# Changes to a minibinder against a bacterial DUF4364 protein

The target is a bacterial DUF4364 domain-containing protein.

Target sequence: MLQDPLTLYKLIVLYMLNRVNFPMTNAQVSDFILEKGYTNYLTLQQVINELAEAKMIVLETIRNRTHLAITPEGQETLRFFQNRINYAIKEEIDSYFRENEYVLRNEVSVLADYYYRAGTGEYEAHLVAKERGICLVDVRLSVPTEEIAESICENWQHKNQEIYKYLTEQLF

Starting binder: MRRFRFSLRIRYDSASGSVEVRLTFSSDGGHPRTITLHERLDDDSTSFLDILKAVLERARERLQ

Structure prediction before any mutation:
Amino acid sequence: MLQDPLTLYKLIVLYMLNRVNFPMTNAQVSDFILEKGYTNYLTLQQVINELAEAKMIVLETIRNRTHLAITPEGQETLRFFQNRINYAIKEEIDSYFRENEYVLRNEVSVLADYYYRAGTGEYEAHLVAKERGICLVDVRLSVPTEEIAESICENWQHKNQEIYKYLTEQLF
Amino acid sequence: MRRFRFSLRIRYDSASGSVEVRLTFSSDGGHPRTITLHERLDDDSTSFLDILKAVLERARERLQ
């Protein structure tokens, strides 16, 4: 890590993941890093893979989205070496999260996707609502058409809290 | 604040109006409960929320 030509980019990724208290997606991390021009996409994917191999982050793929979370090993490495990240980069990261943390958290806390299930010939909508990384609601709903699945996924963004409240009231 | 967790697996057949639901739910530190419901809904049930409300009313009746 220390003498590695990718060290700065590894520290930047660790800094981002440590700055928030939820797993970020590969797309969320990539969008910021590419927008700022710190490195290119292929180099960034190499950085992420090497961090995972070194157990400084964990990767989890949920509904075709790879989520990244820092480990205690990654936090310790960041603690020792974060002074190698110049202040301007730290401030850009901090400013980004100050402005966008709510939106980013919502993107990974309220999830809706649908998939075709060849075994049944139907679509399955998968709807998830989380709070602080804990899954509160997980719904898998089989429907006959893509149009219905799509509509349900769109409505989930607006209805998830009402549904959670309703479930709680009816079952507890 | 007590947290409640819900896992639902719902198969809905709009042609017949039938629905099968497997519902698992728990509170923090509590033992999870699982129920399976087979229900028939009115033809006019067209939204997920309507389906969910109908199913959960039946689930409440079974838990009492």

All structures and binding changes described here are computed predictions, not observations.

## Leu8Ile/Phe25Pro

On the binder's first strand, Leu8 forms backbone hydrogen bonds with target Asp138 and Arg140 and rests against Val139 and Leu167. Phe25, on the second strand, meets target Leu171 and Phe172.

This mutant is thought to be far less able to bind than the starting design, which remains the running best. It has no reliable modelled placement. Proline is the likelier cause, since it removes both an aromatic ring and a backbone NH needed for strand pairing.

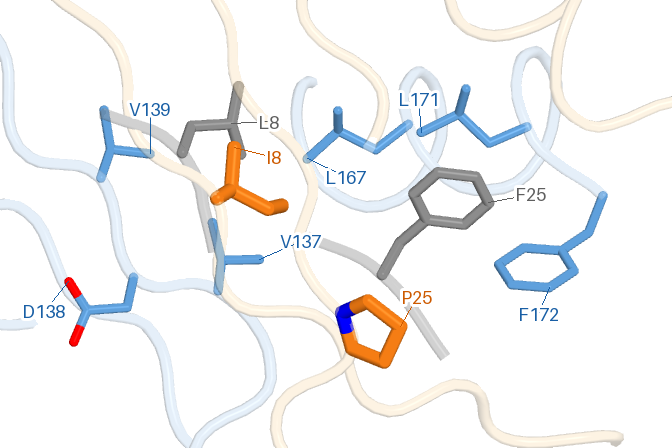
Leu8Ile/Phe25Pro laid onto the earlier pose, with old side chains gray, new ones orange and target residues, including Val139, Leu171 and Phe172, blue. Here and below, any dashes link polar atoms that lie close in one sampled model; the text counts only contacts that most of the models share.

## Phe4Tyr/Arg11Lys

Both changes lie on the first strand. Phe4 contacts target Thr168 and Phe172 and makes a backbone hydrogen bond to Tyr164, while Arg11 only grazes target Ser142.

The pair is expected to leave the complex about as strong as before and is not kept. Tyr4 retains the old contacts and also leans on Tyr164, and Lys11 stays peripheral. Preserving the ring and the charge probably preserves their roles.

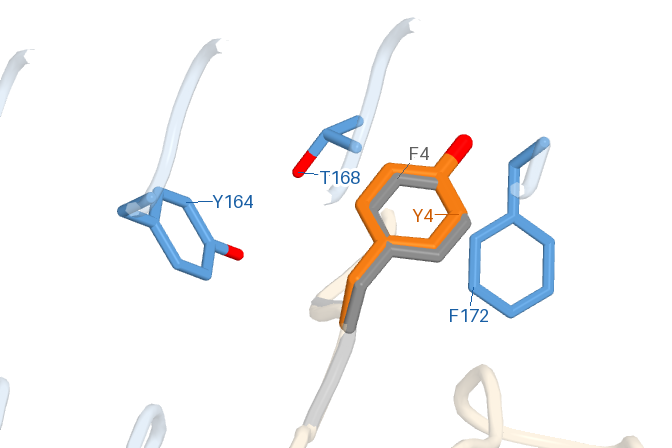
Phe4Tyr beside target Tyr164, Thr168 and Phe172.

## Arg3His/Arg5Glu/Arg60Leu

The binder's Arg3, in the opening loop, and Arg5, on the first strand, both lie against target Ile134. Arg60, on the binder's helix, hydrogen-bonds to target Gln170.

The model suggests that these changes together are highly unfavorable to binding, and they are dropped. No dependable pose emerges. Leucine cannot supply the side-chain bond to Gln170, and Glu5 brings negative charge toward a strand carrying target Asp138, but neither effect is isolated.

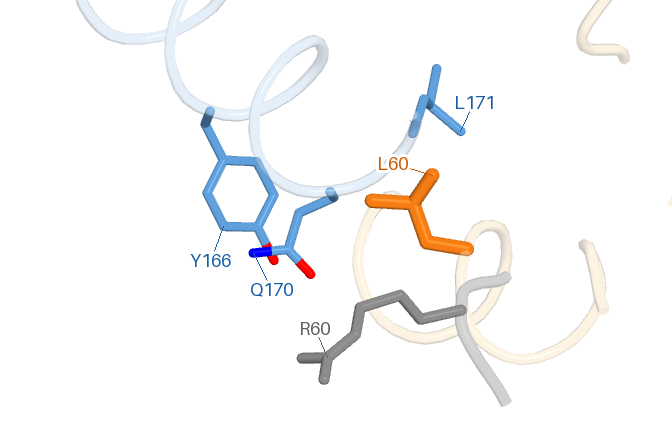
Arg60Leu near target Tyr166, Gln170 and Leu171.

## Arg3His

This mutant changes only the loop arginine that touches target Ile134.

Predicted affinity, relative to the running best, is roughly maintained, and Arg3 stays. His3 reaches both Ile134 and Leu136 of the target. Arginine seems dispensable here, which points to the changes at 5 and 60 in the previous mutant.

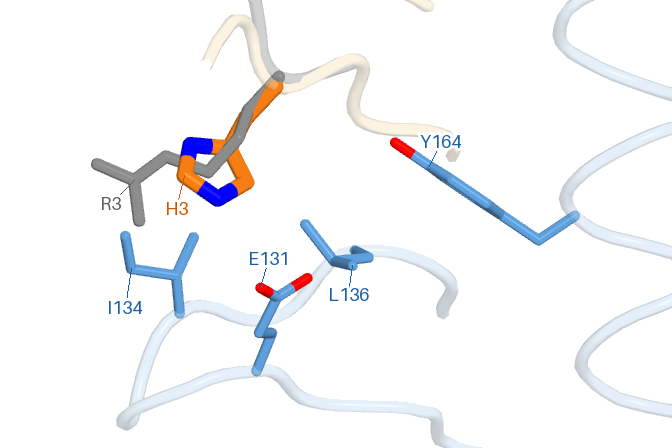
Arg3His with target Glu131, Ile134, Leu136 and Tyr164.

## Phe4Val/Arg60His

The binder's Phe4 ring sits against target Thr168 and Phe172, and Arg60 both lies against and hydrogen-bonds to target Gln170.

This mutant is thought to leave the binder less able to bind and is set aside. Val4 keeps the backbone bond to Tyr164 and the Phe172 contact but loses Thr168. His60 bonds to the backbone of Gln170 without nestling against the residue. Both shorter side chains appear to cover less surface, and either could be responsible.

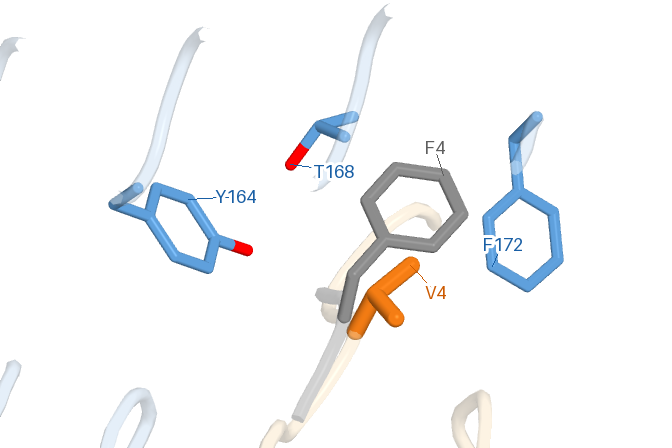
Phe4Val beside target Tyr164, Thr168 and Phe172.

## Arg3Leu/Arg5Met/Tyr12Leu

Aliphatic side chains replace the binder's two arginines next to target Ile134, along with Tyr12, a first-strand residue that skims target Ser142.

The combination is expected to weaken the complex greatly and is discarded. The model cannot place it with confidence, and the few contacts at stake do not explain so large a loss.

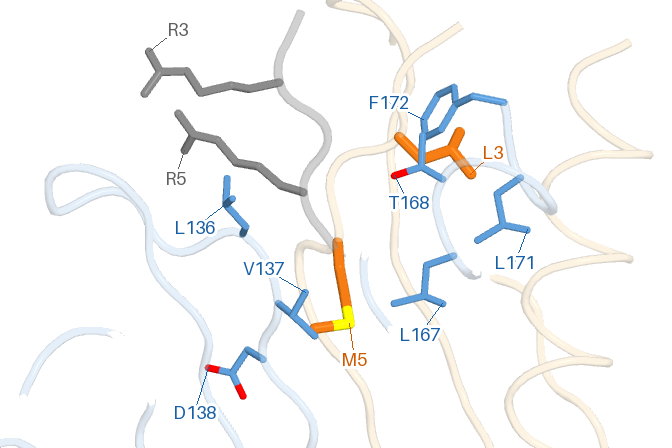
Arg5Met and Arg3Leu laid onto the earlier pose, with target residues including Leu136, Asp138 and Phe172.

## Leu56Thr

Leu56, on the binder's helix, faces Tyr166, Leu167 and Leu171 on a target helix.

In the prediction, Leu56Thr is favorable to binding, and it becomes the running best. Thr56 keeps those neighbors and adds target Gln170. A smaller, partly polar side chain may fit better where the hydrophobic patch meets that glutamine, although no new hydrogen bond appears.

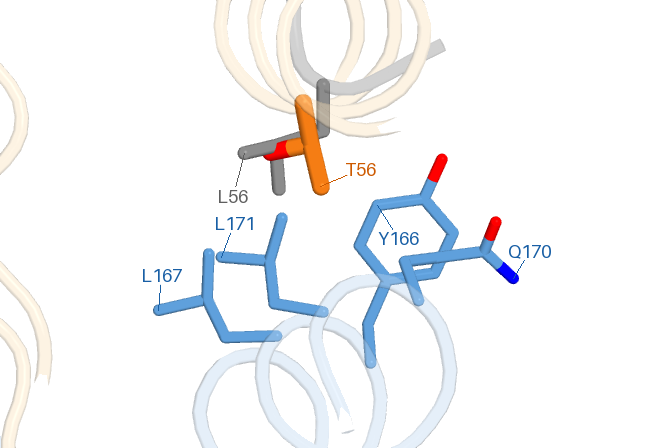
Leu56Thr among target Tyr166, Leu167, Gln170 and Leu171.

## Leu8Val

In the running best, the binder's Leu8 pairs through its backbone with target Asp138 and Arg140, and its side chain meets Val139.

Computed affinity decreases with Leu8Val, so leucine stays. Val8 keeps the same contacts, and binder Tyr12 even gains a backbone hydrogen bond to target Ser142. The contacts do not account for the loss; valine may simply fill the space less completely.

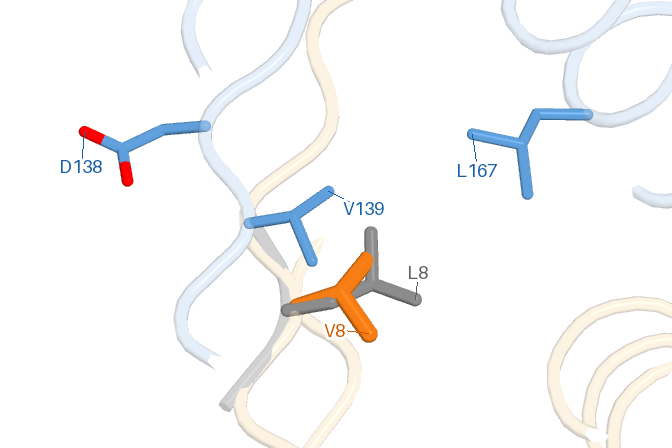
Leu8Val near target Asp138, Val139 and Leu167.

## Ser7Asn/Phe48Leu/Leu52Ile

Ser7, on the first strand, brushes target Asp138. On the binder's helix, Phe48 occupies a hydrophobic pocket formed by target Leu127, Val139, Leu141, Ile152, Trp156 and Ile163, and Leu52 also meets Ile163.

This mutant is thought to leave the binder better able to bind, and all three changes enter the running best. Leu48 gives up Val139 and Leu141 but gains target Asn155, Ile52 adds Leu167, and Asn7 remains marginal. Binder Arg11 now rests on target Ser142, and Tyr12 pairs with its backbone. Repacking the helix may let the strands pair further, though no single change can be credited.

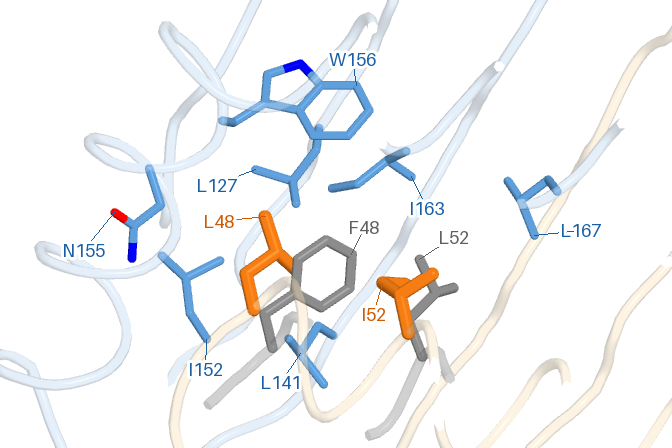
Phe48Leu and Leu52Ile with target residues including Leu127, Asn155, Trp156, Ile163 and Leu167.

## Leu8Gln/Arg9Trp/Arg60His

The binder's Leu8 contacts target Val139, its strand neighbor Arg9 lies against the like-charged target Arg140, and Arg60 bonds to target Gln170.

These changes are expected to weaken the complex severely and are not kept. No trustworthy pose results. A polar amide at hydrophobic position 8 is a plausible cause, but the bulky tryptophan may contribute, as may His60, which also appeared in an earlier mutant predicted to be weaker.

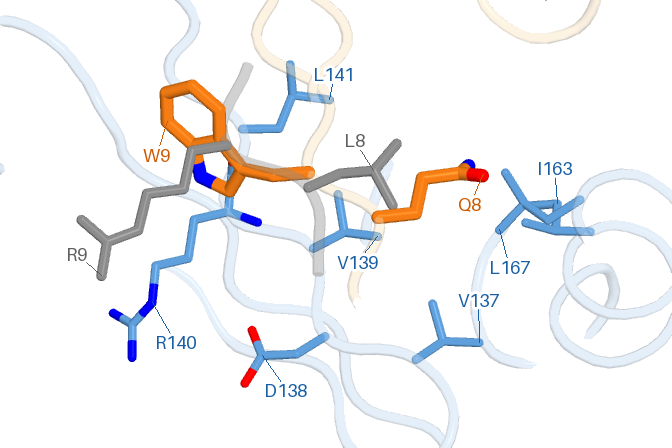
Leu8Gln and Arg9Trp laid onto the earlier pose, near target Asp138, Val139, Arg140 and Leu167.

## Arg11Tyr

The binder's Arg11 by now forms a salt bridge with target Glu122, besides contacting Ser142.

In the model, Arg11Tyr seems inconsequential for binding, and arginine is retained. Tyr11 hydrogen-bonds to target Glu124 instead, while binder Tyr12 keeps a bond to Ser142 that is no longer backbone to backbone. One polar contact apparently substitutes for another.

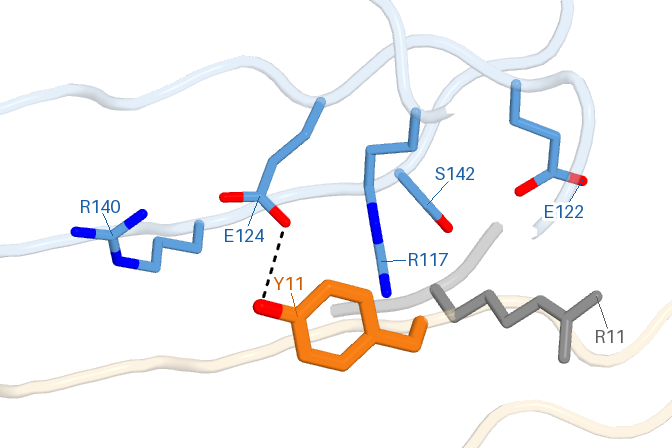
Arg11Tyr near target Glu122, Glu124, Arg140 and Ser142.

## Arg5Tyr/Ser14Thr

In the running best, Arg5 has only glancing contact with target Ile134, Cys135 and Leu136. Ser14, in the loop after the binder's first strand, just reaches target Pro144.

Predicted affinity increases, making this mutant the running best. Tyr5 settles against Leu136 and Thr14 against Pro144, so the ring and the extra methyl probably firm up both ends of the strand. Elsewhere, binder Arg3 gains a salt bridge to target Glu131, Arg11 lies closer against Glu122, and Arg60 bonds to the Gln170 backbone.

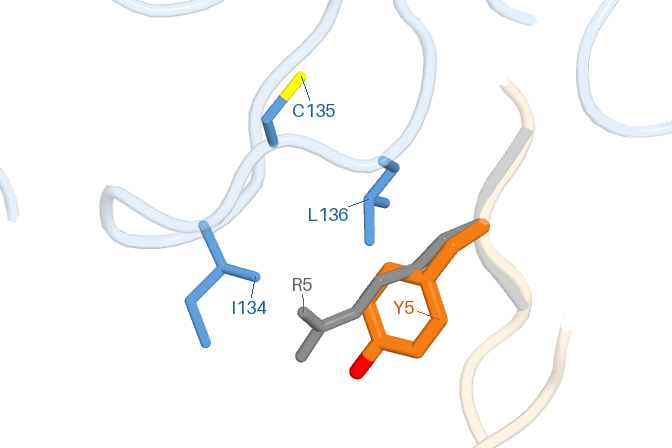
Arg5Tyr beside target Ile134, Cys135 and Leu136.

## Phe4Tyr/Tyr5Arg/Thr14Ser

This mutant adds a hydroxyl to binder Phe4, next to target Thr168 and Phe172, and reverts Tyr5 and Thr14, which contact target Leu136 and Pro144.

It is thought to leave the binder less able to bind and is not adopted. Arg5 and Ser14 return to faint contact, the Arg3 salt bridge disappears, and Arg11 eases away from Glu122. Tyr4 keeps its contacts and was tolerated earlier, so the reversions probably explain the loss.

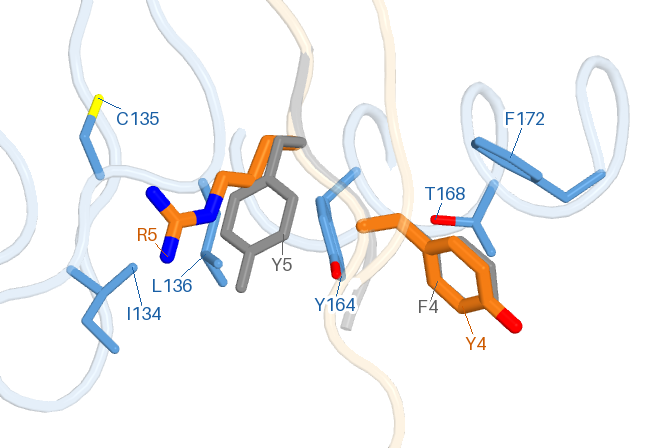
Phe4Tyr and Tyr5Arg with target residues including Leu136, Tyr164, Thr168 and Phe172.

## Tyr5Phe

This change removes the hydroxyl from the binder ring that lies on target Leu136.

It is expected to leave the complex essentially unchanged, and Tyr5 stays. Phe5 still covers Leu136, although binder Arg3 loses its salt bridge to target Glu131. The ring therefore seems to matter more than either the hydroxyl or that bridge.

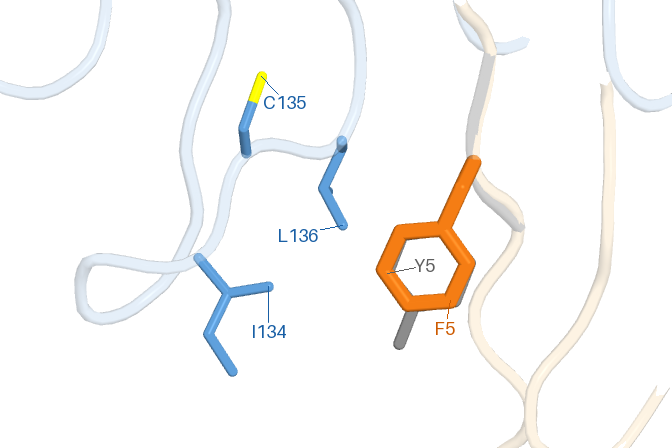
Tyr5Phe beside target Ile134, Cys135 and Leu136.

## Leu8Ile/Arg11Lys

The binder's Leu8 sits against target Val139, and Arg11 engages target Glu122 and Ser142.

The pair seems to make little difference to modelled binding and is not carried forward. Ile8 keeps the strand pairing and also reaches target Leu167, Lys11 preserves the salt bridge, and binder Arg9 is no longer close to target Arg140. Since isoleucine is tolerated where valine is not, size probably matters more than branching. This also strengthens the case against Pro25 in the first mutant.

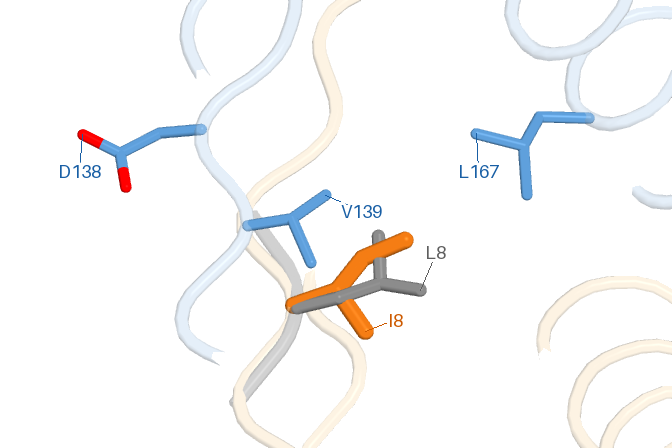
Leu8Ile near target Asp138, Val139 and Leu167.

## Asn7His/Ile51Pro

Asn7, on the first strand, lightly contacts target Asp138. Ile51, within the binder's helix, lies against target Leu141.

Computed affinity falls sharply, and the running best stands. His7 makes fuller contact with Asp138, but Pro51 has no consistent partner. Binder Leu48 also loses target Asn155, and Arg11 loses Glu122. Proline probably distorts the helix and shifts the wider interface, though it is not tested alone.

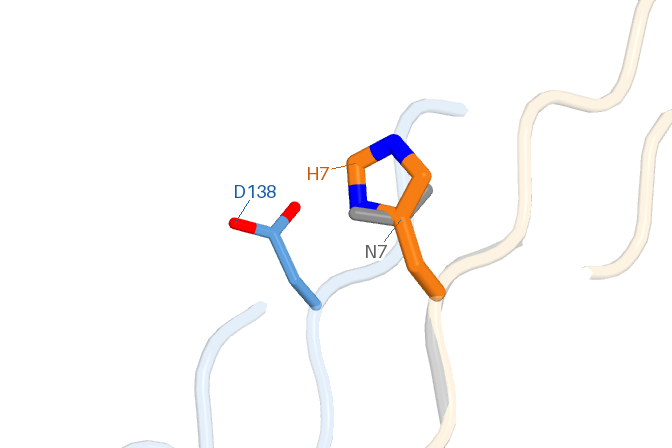
Asn7His next to target Asp138.

## Phe25Pro/Leu49Phe/Arg60Leu

The binder's Phe25 covers target Leu171 and Phe172. On the helix, Leu49 touches target Glu162 and Arg60 bonds to the Gln170 backbone.

This mutant is thought to be much less able to bind and is dropped. Its position on the target is uncertain. Pro25 and Leu60 each appeared in an earlier mutant with a similar outcome, so a disrupted strand and a lost hydrogen bond are both suspects, and Phe49 cannot be judged separately.

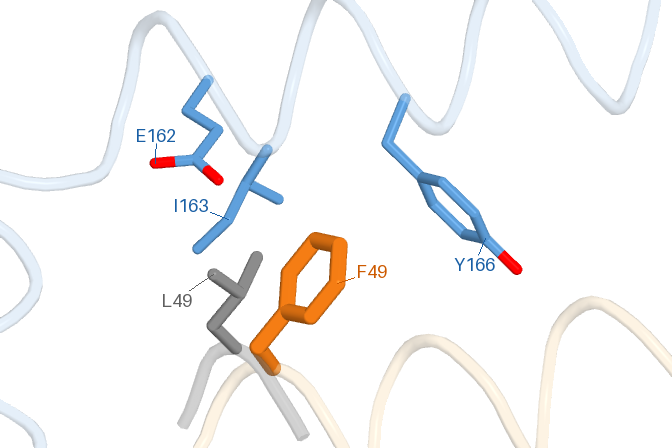
Leu49Phe near target Glu162, Ile163 and Tyr166.

## The overall best design

The best design carries Arg5Tyr/Ser7Asn/Ser14Thr/Phe48Leu/Leu52Ile/Leu56Thr. It is predicted to bind far better than the starting design, with a confidently modelled interface.

Final binder: MRRFYFNLRIRYDTASGSVEVRLTFSSDGGHPRTITLHERLDDDSTSLLDIIKAVTERARERLQ

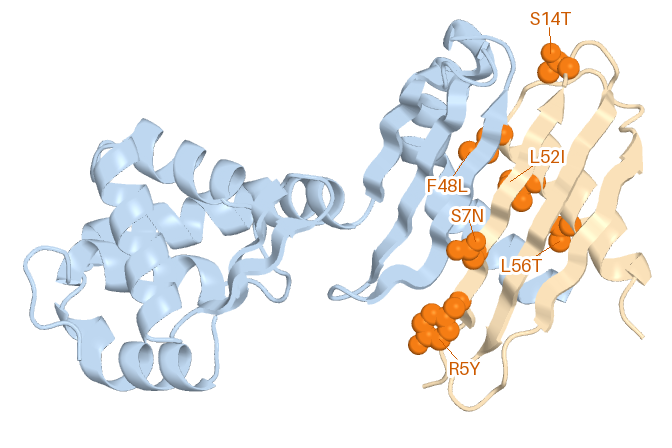
The whole final complex, with the target pale blue, the binder pale orange and side chains that differ from the start as orange spheres.

## What this target wants

The predictions favor a binder strand that extends the target's sheet, with binder positions 6, 8, 10 and 12 pairing along the backbone from target Leu136 to Ser142. They favor aromatic rings at binder positions 4 and 5 and leucine or isoleucine at 8. Binder Phe6, Ile10, Leu23 and Phe25 supply further hydrophobic contact, largely around target Leu171 and Phe172, though none is varied alone. Thr14 appears to suit target Pro144, while positions 3 and 11 tolerate the single changes tried.

On the binder's helix, the predictions favor aliphatic Leu48, Ile51 and Ile52 against the patch around target Leu141, Trp156 and Ile163, and the smaller Thr56 beside Leu167 and Gln170. Arg60 looks worth keeping for its bond to Gln170: every mutant replacing it is predicted to bind worse, although each carries other changes.

The predictions argue against valine at position 8. On the evidence of combined changes, they also disfavor proline within a strand or the helix, a polar residue at 8, and the loss of the ring at 4 or 5.